An arginine sits on a strand of the target, DNA recombination-mediator protein A from Streptomyces, just ahead of a hydrophobic run of leucine, isoleucine and valine. The starting 70-residue minibinder lays its own strand along this stretch and rests its second helix on a neighbouring, partly aromatic surface.

Target sequence: MRTVAITGTRRTGHKTPAEYADLFEQYLGPFAPAAHFYIGGAAGIDSLALLWLADRTAAAITIVAPGTMGRQPAEAQEAVARSRGRIKEVVELGAAELQAPAYHARNRWMVDRTSMTIGFPHATEPSTGTWQTIDYTAEQGKPRLIVPV

Starting binder: SVIFGALQVYLDADDKSSKEEILAKYYQIYANLKKQLAKLYAAGGYVEYARIAKFMIEVVERLIARTKAA

Backbone model:
């Protein structure tokens, strides 16, 4: 069973949409057949990967928000709305406070339910939450594919 | 499990690296993945990790081919 957590930077303005689509074809595409992807409900990589997977693959998709999707950035809400017919489930963890602990808990929840992580940290800027997810994956003894962007 | 976590490195697209430098990195990752796959097969009972390693090898093979063609 291929269950895959996706994590990545929220800062994606330094590449074009076509460049991200090429990255996802290269790094998500090989895992997509009979796969179930778990994606945070954040802006940036989360939204771009959701749109690509929904449009280009038959993979199952679960979105995991630390609170509710309505509390996420407009970019993320729009990506989910556009992809609604392809999303198997939206999990809303219901955190009252959307601070670092809630986001870290969301990340652990995703990793705990998946067999590997594919991460897209920002190549030159801090990506603390992305690296928290990647590092937690390693602590759980699970494979990681790391693709700086 | 730790084997794959410890081996996963940046699949870096550094714009300043030469084609030859990029290929050398990919061939090193490729060789390490092939070695790990062989260990998983010899040990037995690691079917899921072997499948993941094969998918990672396919990714690296595509990267090598695209880099050579660039």
């Amino acid at each position: 069973m291929r269950t895959v957590a996706i994590t990545g930077t929220r800062r994606t303005g330094h590449k074009t949409p076509a460049e991200y689509a090429d990255l996802f074809e290269q790094y998500l595409g090989p895992f997509a057949p009979a796969a179930h992807f778990y994606i945070g409900g954040a802006a940036g990589i989360d939204s771009l990967a959701l749109l690509w997977l929904a449009d280009r693959t038959a993979a199952a998709i679960t979105i995991v928000a630390p609170g509710t999707m309505g509390r996420q950035p407009a970019e993320a809400q729009e990506a989910v709305a556009r992809s609604r017919g392809r999303i198997k489930e939206v999990v809303e963890l219901g955190a009252a406070e959307l601070q670092a602990p809630a986001y870290h808990a969301r990340n652990r929840w995703m990793v705990d339910r998946t067999s590997m992580t594919i991460g897209f940290p920002h190549a030159t800027e801090p990506s603390t939450g992305t690296w928290q997810t990647i590092d937690y994956t390693a602590e759980q003894g699970k494979p990681r594919l790391i693709v700086p962007v | 499990s730790v084997i794959f976590g410890a081996l996963q490195v940046y699949l870096d697209a550094d714009d300043k690296s030469s084609k030859e430098e990029i290929l050398a990195k990919y061939y090193q990752i490729y060789a390490n993945l092939k070695k790990q796959l062989a260990k998983l097969y010899a040990a037995g009972g690691y079917v899921e990790y072997a499948r993941i390693a094969k998918f990672m090898i396919e990714v690296v093979e595509r990267l090598i081919a695209r880099t050579k063609a660039a």

Every structure and effect on binding here is computed rather than measured. Each design mutates the parent, the best binder so far, and is compared with it.

## Design 1

Is V9L+Y10I+M56Q an upgrade? No, a predicted downgrade. In the parent, binder Tyr10 lies against target Ile146 and Pro148, while its strand neighbour Val9 and helix 2's Met56 only graze the target. The variant cannot be placed reliably, so no single mutation can be blamed.

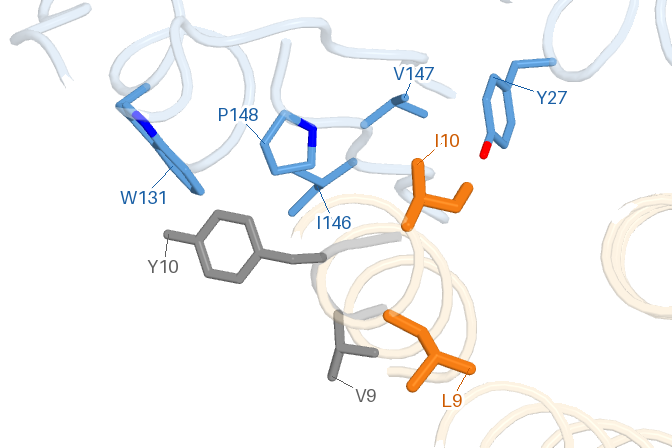
Y10I and V9L overlaid on the parent's pose near target Tyr27, Ile146 and Pro148, with old side chains gray, new ones orange and target residues blue. Only one of the repeated predictions is pictured each time, with dashes for its possible hydrogen bonds; the text goes by what most predictions agree on, which may be fewer bonds.

## Design 2

Is there any binding benefit from V59N? None; it is a predicted liability. Binder Val59, on helix 2, nestles against target Tyr27, Pro30 and Phe31. The variant's pose is uncertain, but a polar amide probably suits this hydrophobic patch poorly.

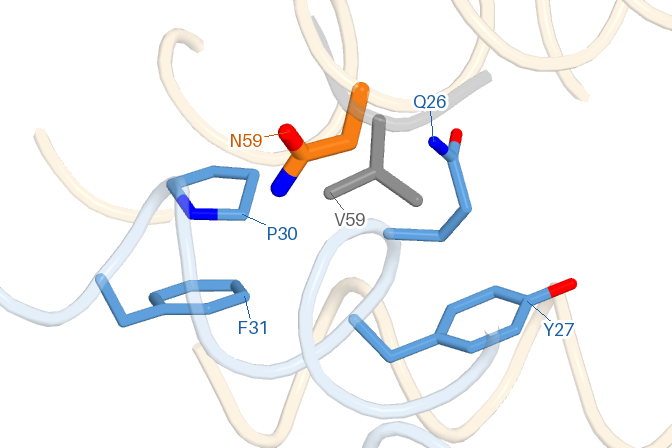
V59N overlaid on the parent's pose beside target Tyr27, Pro30 and Phe31.

## Design 3

Does R51G strengthen or weaken the complex? It greatly strengthens the modelled complex and is carried forward. Neither residue at this helix 2 position makes steady target contact, so the effect may be indirect. Binder Glu48 gains contact with target Ser115, and binder Met56 with target Arg144 and Leu145, though some packing elsewhere is lost. Removing a long, positive side chain may let the helix settle differently.

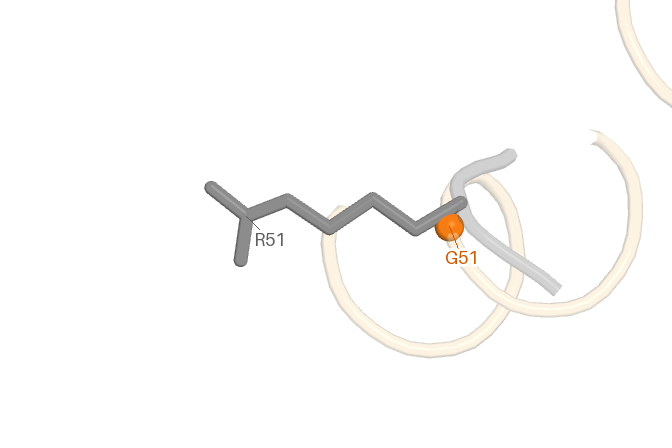
R51G, with no target residue close enough to draw.

## Design 4

Does Q8N improve affinity? No, predicted affinity drops sharply. On the binder strand, Gln8 hydrogen-bonds to target Arg144 and touches Ile146. Asparagine, one carbon shorter, merely leans on Arg144. Binder Gly5 also loses its hydrogen bond to that arginine, and binder Asp14 its salt bridge to target Lys15.

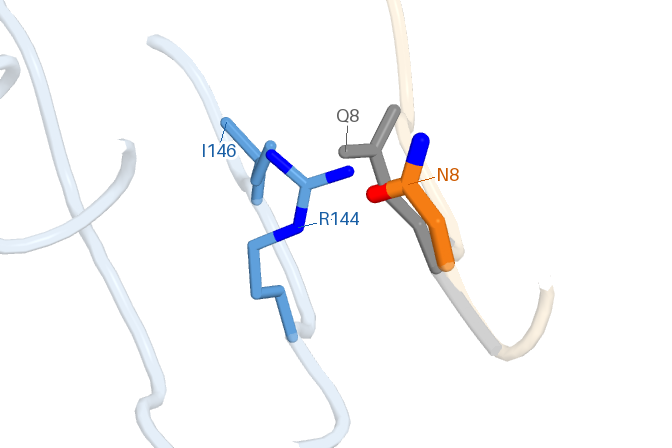
Q8N beside target Arg144 and Ile146.

## Design 5

Does V9F+E48D+E58P hurt or help binding? It hurts badly in the prediction, leaving no dependable pose. In the parent, binder Val9 pairs its backbone with target Arg144 and Ile146, and binder Glu48 hydrogen-bonds to target Ser115. Phenylalanine could crowd the strand, aspartate could fall short, and proline could distort helix 2; their effects cannot be separated.

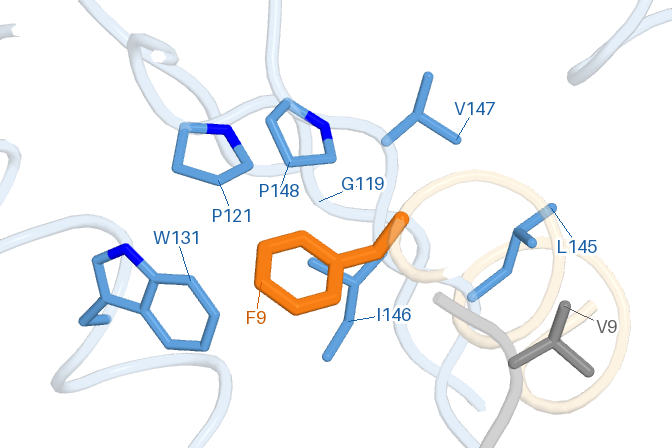
V9F overlaid on the parent's pose near target Trp131, Leu145, Ile146 and Val147.

## Design 6

Would Y10I alone be worth keeping? No, computed binding declines steeply. Binder Tyr10 spans target Ile146 and Pro148, whereas isoleucine reaches only Ile146. Binder Gly5, Asp14 and Glu48 lose contacts too. The broad ring seems to cover this surface better than a short, branched chain.

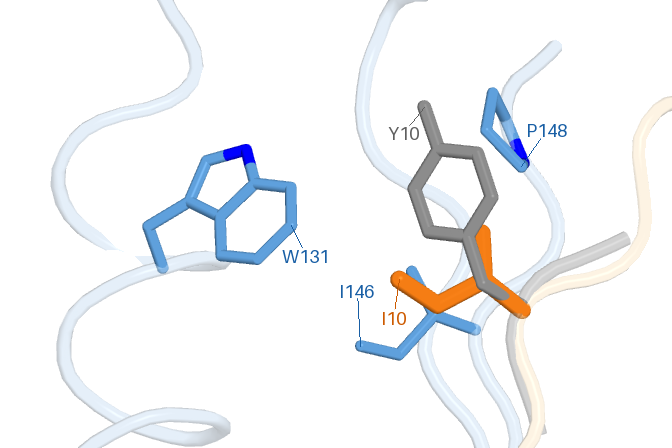
Y10I beside target Trp131, Ile146 and Pro148.

## Design 7

Is F4P an upgrade? Yes, a predicted upgrade, and it joins the parent. In the binder's opening loop, Phe4 only brushes target Gly141. Proline rests on target Pro143, and binder Gly5 gains a backbone hydrogen bond to target Gly141. A stiffer loop may outweigh the losses, which include binder Asp14's salt bridge.

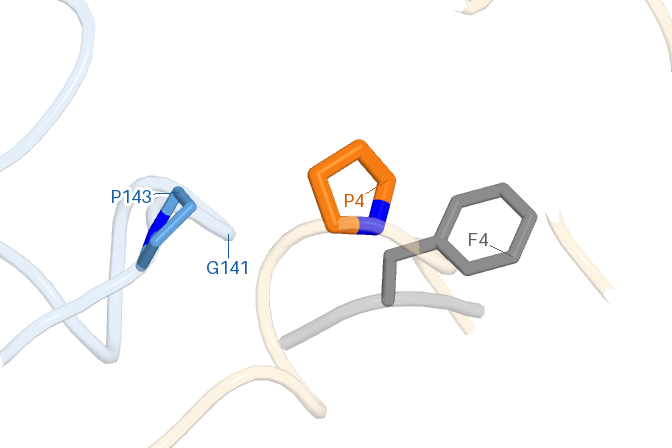
F4P beside target Gly141 and Pro143.

## Design 8

Does L7M+I52D+M56Y bring any binding benefit? None; it is a severe predicted liability. Binder Leu7 in the loop and Ile52 and Met56 on helix 2 all touch target Pro143 in the parent. Burying aspartate or fitting tyrosine into this hydrophobic cluster could be costly, but with combined mutations and no trustworthy pose, the cause stays open.

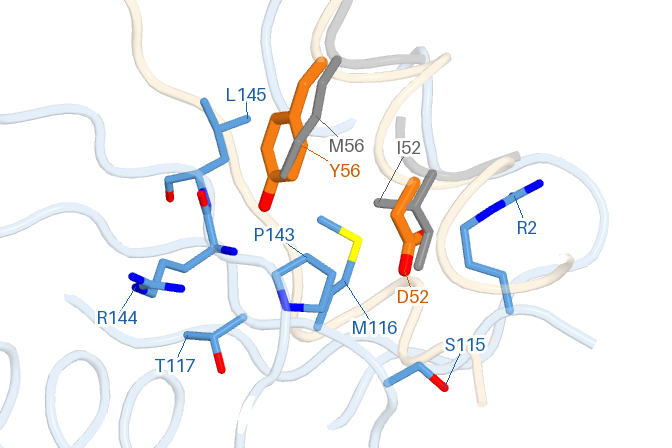
M56Y and I52D overlaid on the parent's pose near target Met116, Pro143 and Arg144.

## Design 9

Does F55D strengthen or weaken the complex? It strengthens the predicted complex and is kept. Binder Phe55, on helix 2, lies against target Arg2, Pro30 and Phe31. Aspartate still touches Phe31 and forms a salt bridge with Arg2, suggesting that charge pairing is worth more than bulk here. Binder Glu48 also reaches target Arg2 and Thr3, and binder Asp14 regains its salt bridge.

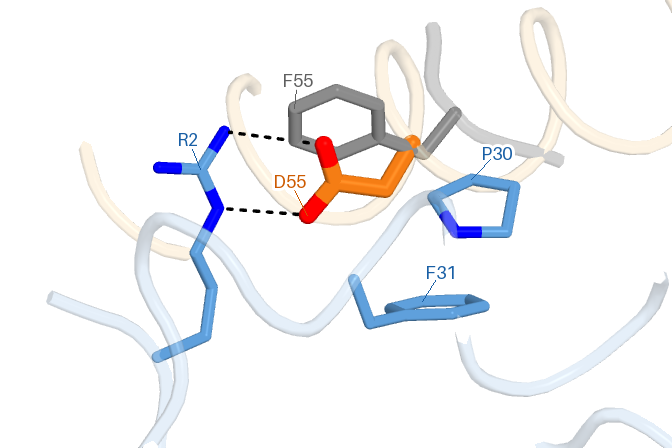
F55D beside target Arg2, Pro30 and Phe31.

## Design 10

Does A13F improve affinity? No, expected affinity is steady, and the parent stays. Binder Ala13, in the loop after the strand, skims target Leu23, Tyr27, Val147 and Pro148. Phenylalanine finds no lasting contact, so its extra surface apparently goes unused.

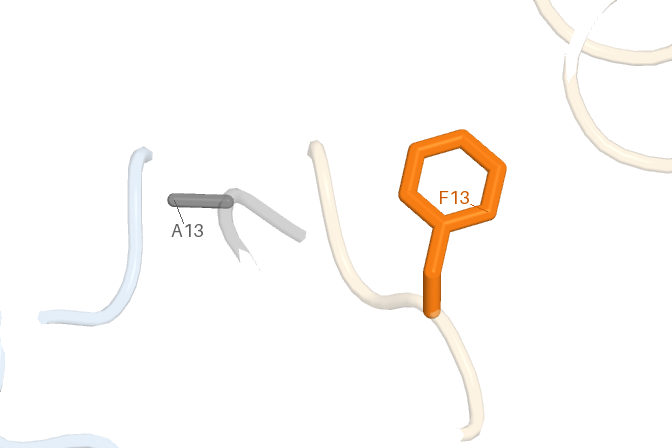
A13F, with the parent overlaid on the new pose and no target residue close enough to draw.

## Design 11

Does Y10W+D55M+M56V hurt or help? It hurts predicted binding greatly. Binder Trp10 adds contact with target Trp131 and binder Val56 still meets target Phe31, but binder Met55 cannot form the salt bridge to target Arg2. Binder Gly5, Asp14 and Glu48 also lose contacts. The missing charge is a plausible contributor, though it is not tested alone.

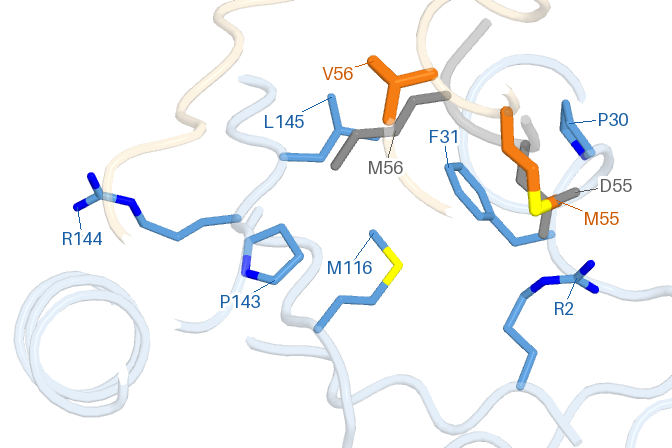
D55M and M56V near target Arg2, Phe31, Met116 and Pro143.

## Design 12

Would Q8N+A13P+Y41E be worth keeping? Yes, modelled binding improves, and all three carry forward. Binder Pro13 sits against target Val147 and Pro148, which alanine only skimmed, and binder Asp12 also meets that proline. This time binder Asn8 keeps the hydrogen bond to target Arg144. Position 41, on binder helix 1, has no steady contact before or after. The new packing points to A13P without isolating it.

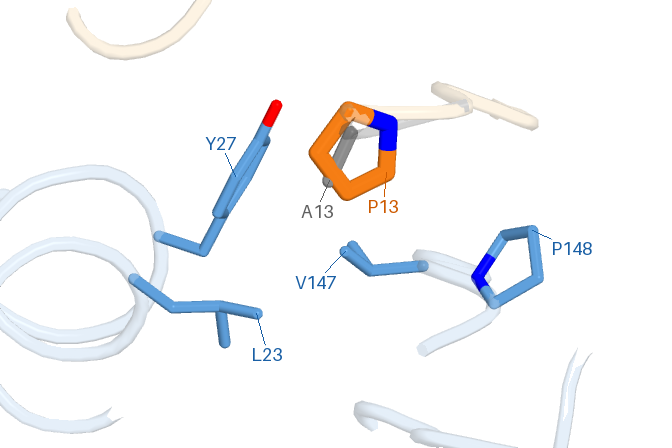
A13P beside target Leu23, Tyr27, Val147 and Pro148.

## Design 13

Is V47D an upgrade? No, more of a predicted sidegrade, and it is not adopted. Neither valine nor aspartate at this helix 2 position steadily engages the target, which probably explains the indifference.

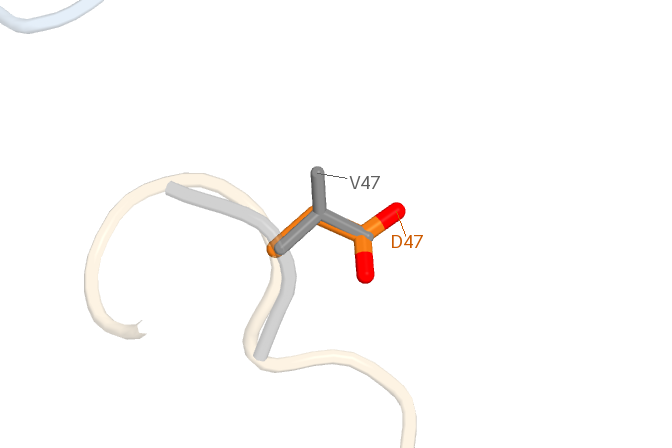
V47D, with no target residue close enough to draw.

## Design 14

Is there any binding benefit from A24K+V47E+G51E? No predicted benefit and no harm, so the parent stands. Binder positions 24 and 47 stay off the interface. Binder Gly51 now hydrogen-bonds through its backbone to target Arg2, and glutamate substitutes a salt bridge, perhaps an even trade. Position 51 apparently has room for a side chain, so the original arginine's charge may have been the trouble.

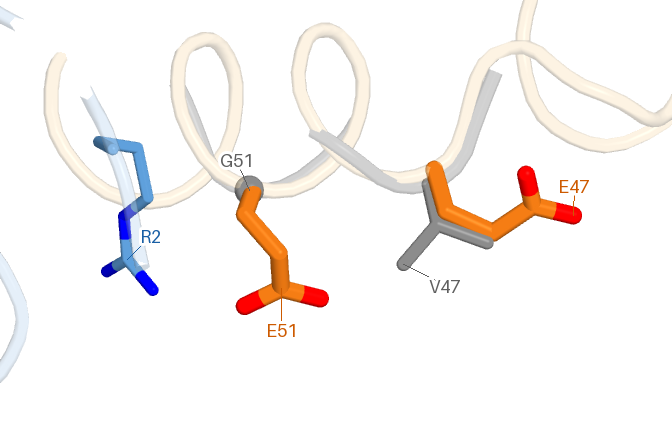
G51E and V47E, shown with target Arg2.

## Design 15

Does R66K strengthen or weaken the complex? It does neither in the prediction, and arginine stays. Binder Arg66, on helix 2, forms a salt bridge with target Asp22, while lysine only grazes target Gln26. That peripheral bridge seems to contribute little.

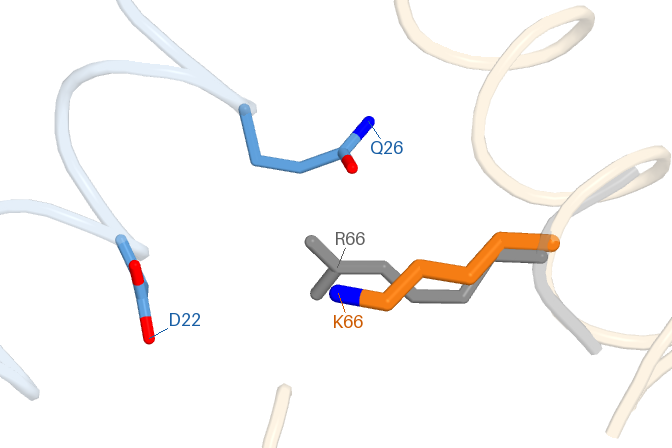
R66K beside target Asp22 and Gln26.

## Design 16

Does N8Q improve affinity? No, computed affinity holds steady, and the parent keeps Asn8. Both amides hydrogen-bond to target Arg144. Glutamine adds a bond to the backbone of target Lys142, while binder Gly5 loses its bond to target Arg144. Asparagine's earlier penalty thus appears to depend on context, and design 12's gain probably comes from its other mutations.

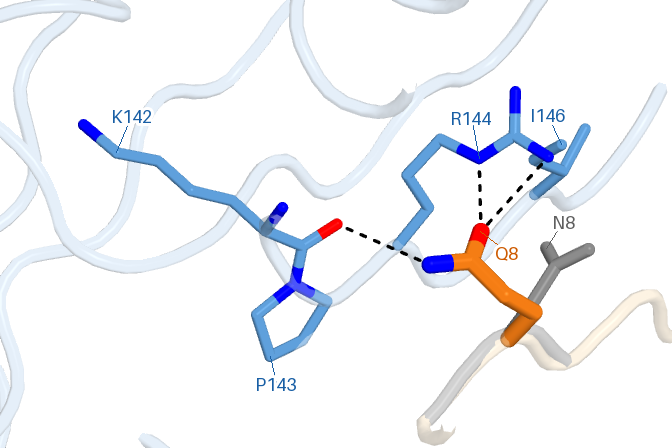
N8Q beside target Lys142, Pro143, Arg144 and Ile146.

## What the target wants

The overall best is design 12, which carries F4P+Q8N+A13P+Y41E+R51G+F55D. It has a confidently modelled interface and is predicted to bind far better than the start.

Final binder: SVIPGALNVYLDPDDKSSKEEILAKYYQIYANLKKQLAKLEAAGGYVEYAGIAKDMIEVVERLIARTKAA

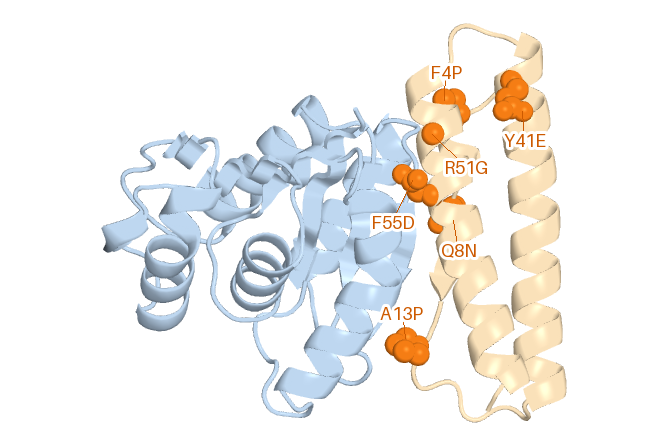
The final complex, with the target pale blue, the binder pale orange and side chains that differ from the start as orange spheres.

The predictions favor a binder strand whose Val9 and Leu11 pair with the target backbone along Arg144 to Ile146. They favor tyrosine at binder position 10 to cover target Ile146 and Pro148, and an amide at position 8 that can hydrogen-bond to target Arg144. Proline suits the flanking binder loops at position 4 and probably at 13.

On helix 2, the favored pattern is hydrophobic Ile52, Met56 and Val59 across target Met116, Pro143, Phe31 and Tyr27, with the binder's acidic Glu48 and Asp55 beside target Arg2. Binder positions 24, 47 and 66 tolerate the changes tried.

The predictions argue against arginine at binder position 51, asparagine at 59 and isoleucine at 10. Less firmly, because the evidence comes from combined mutations, they also discourage bulk at 9, charge at 52, replacing Met56 and putting proline within helix 2.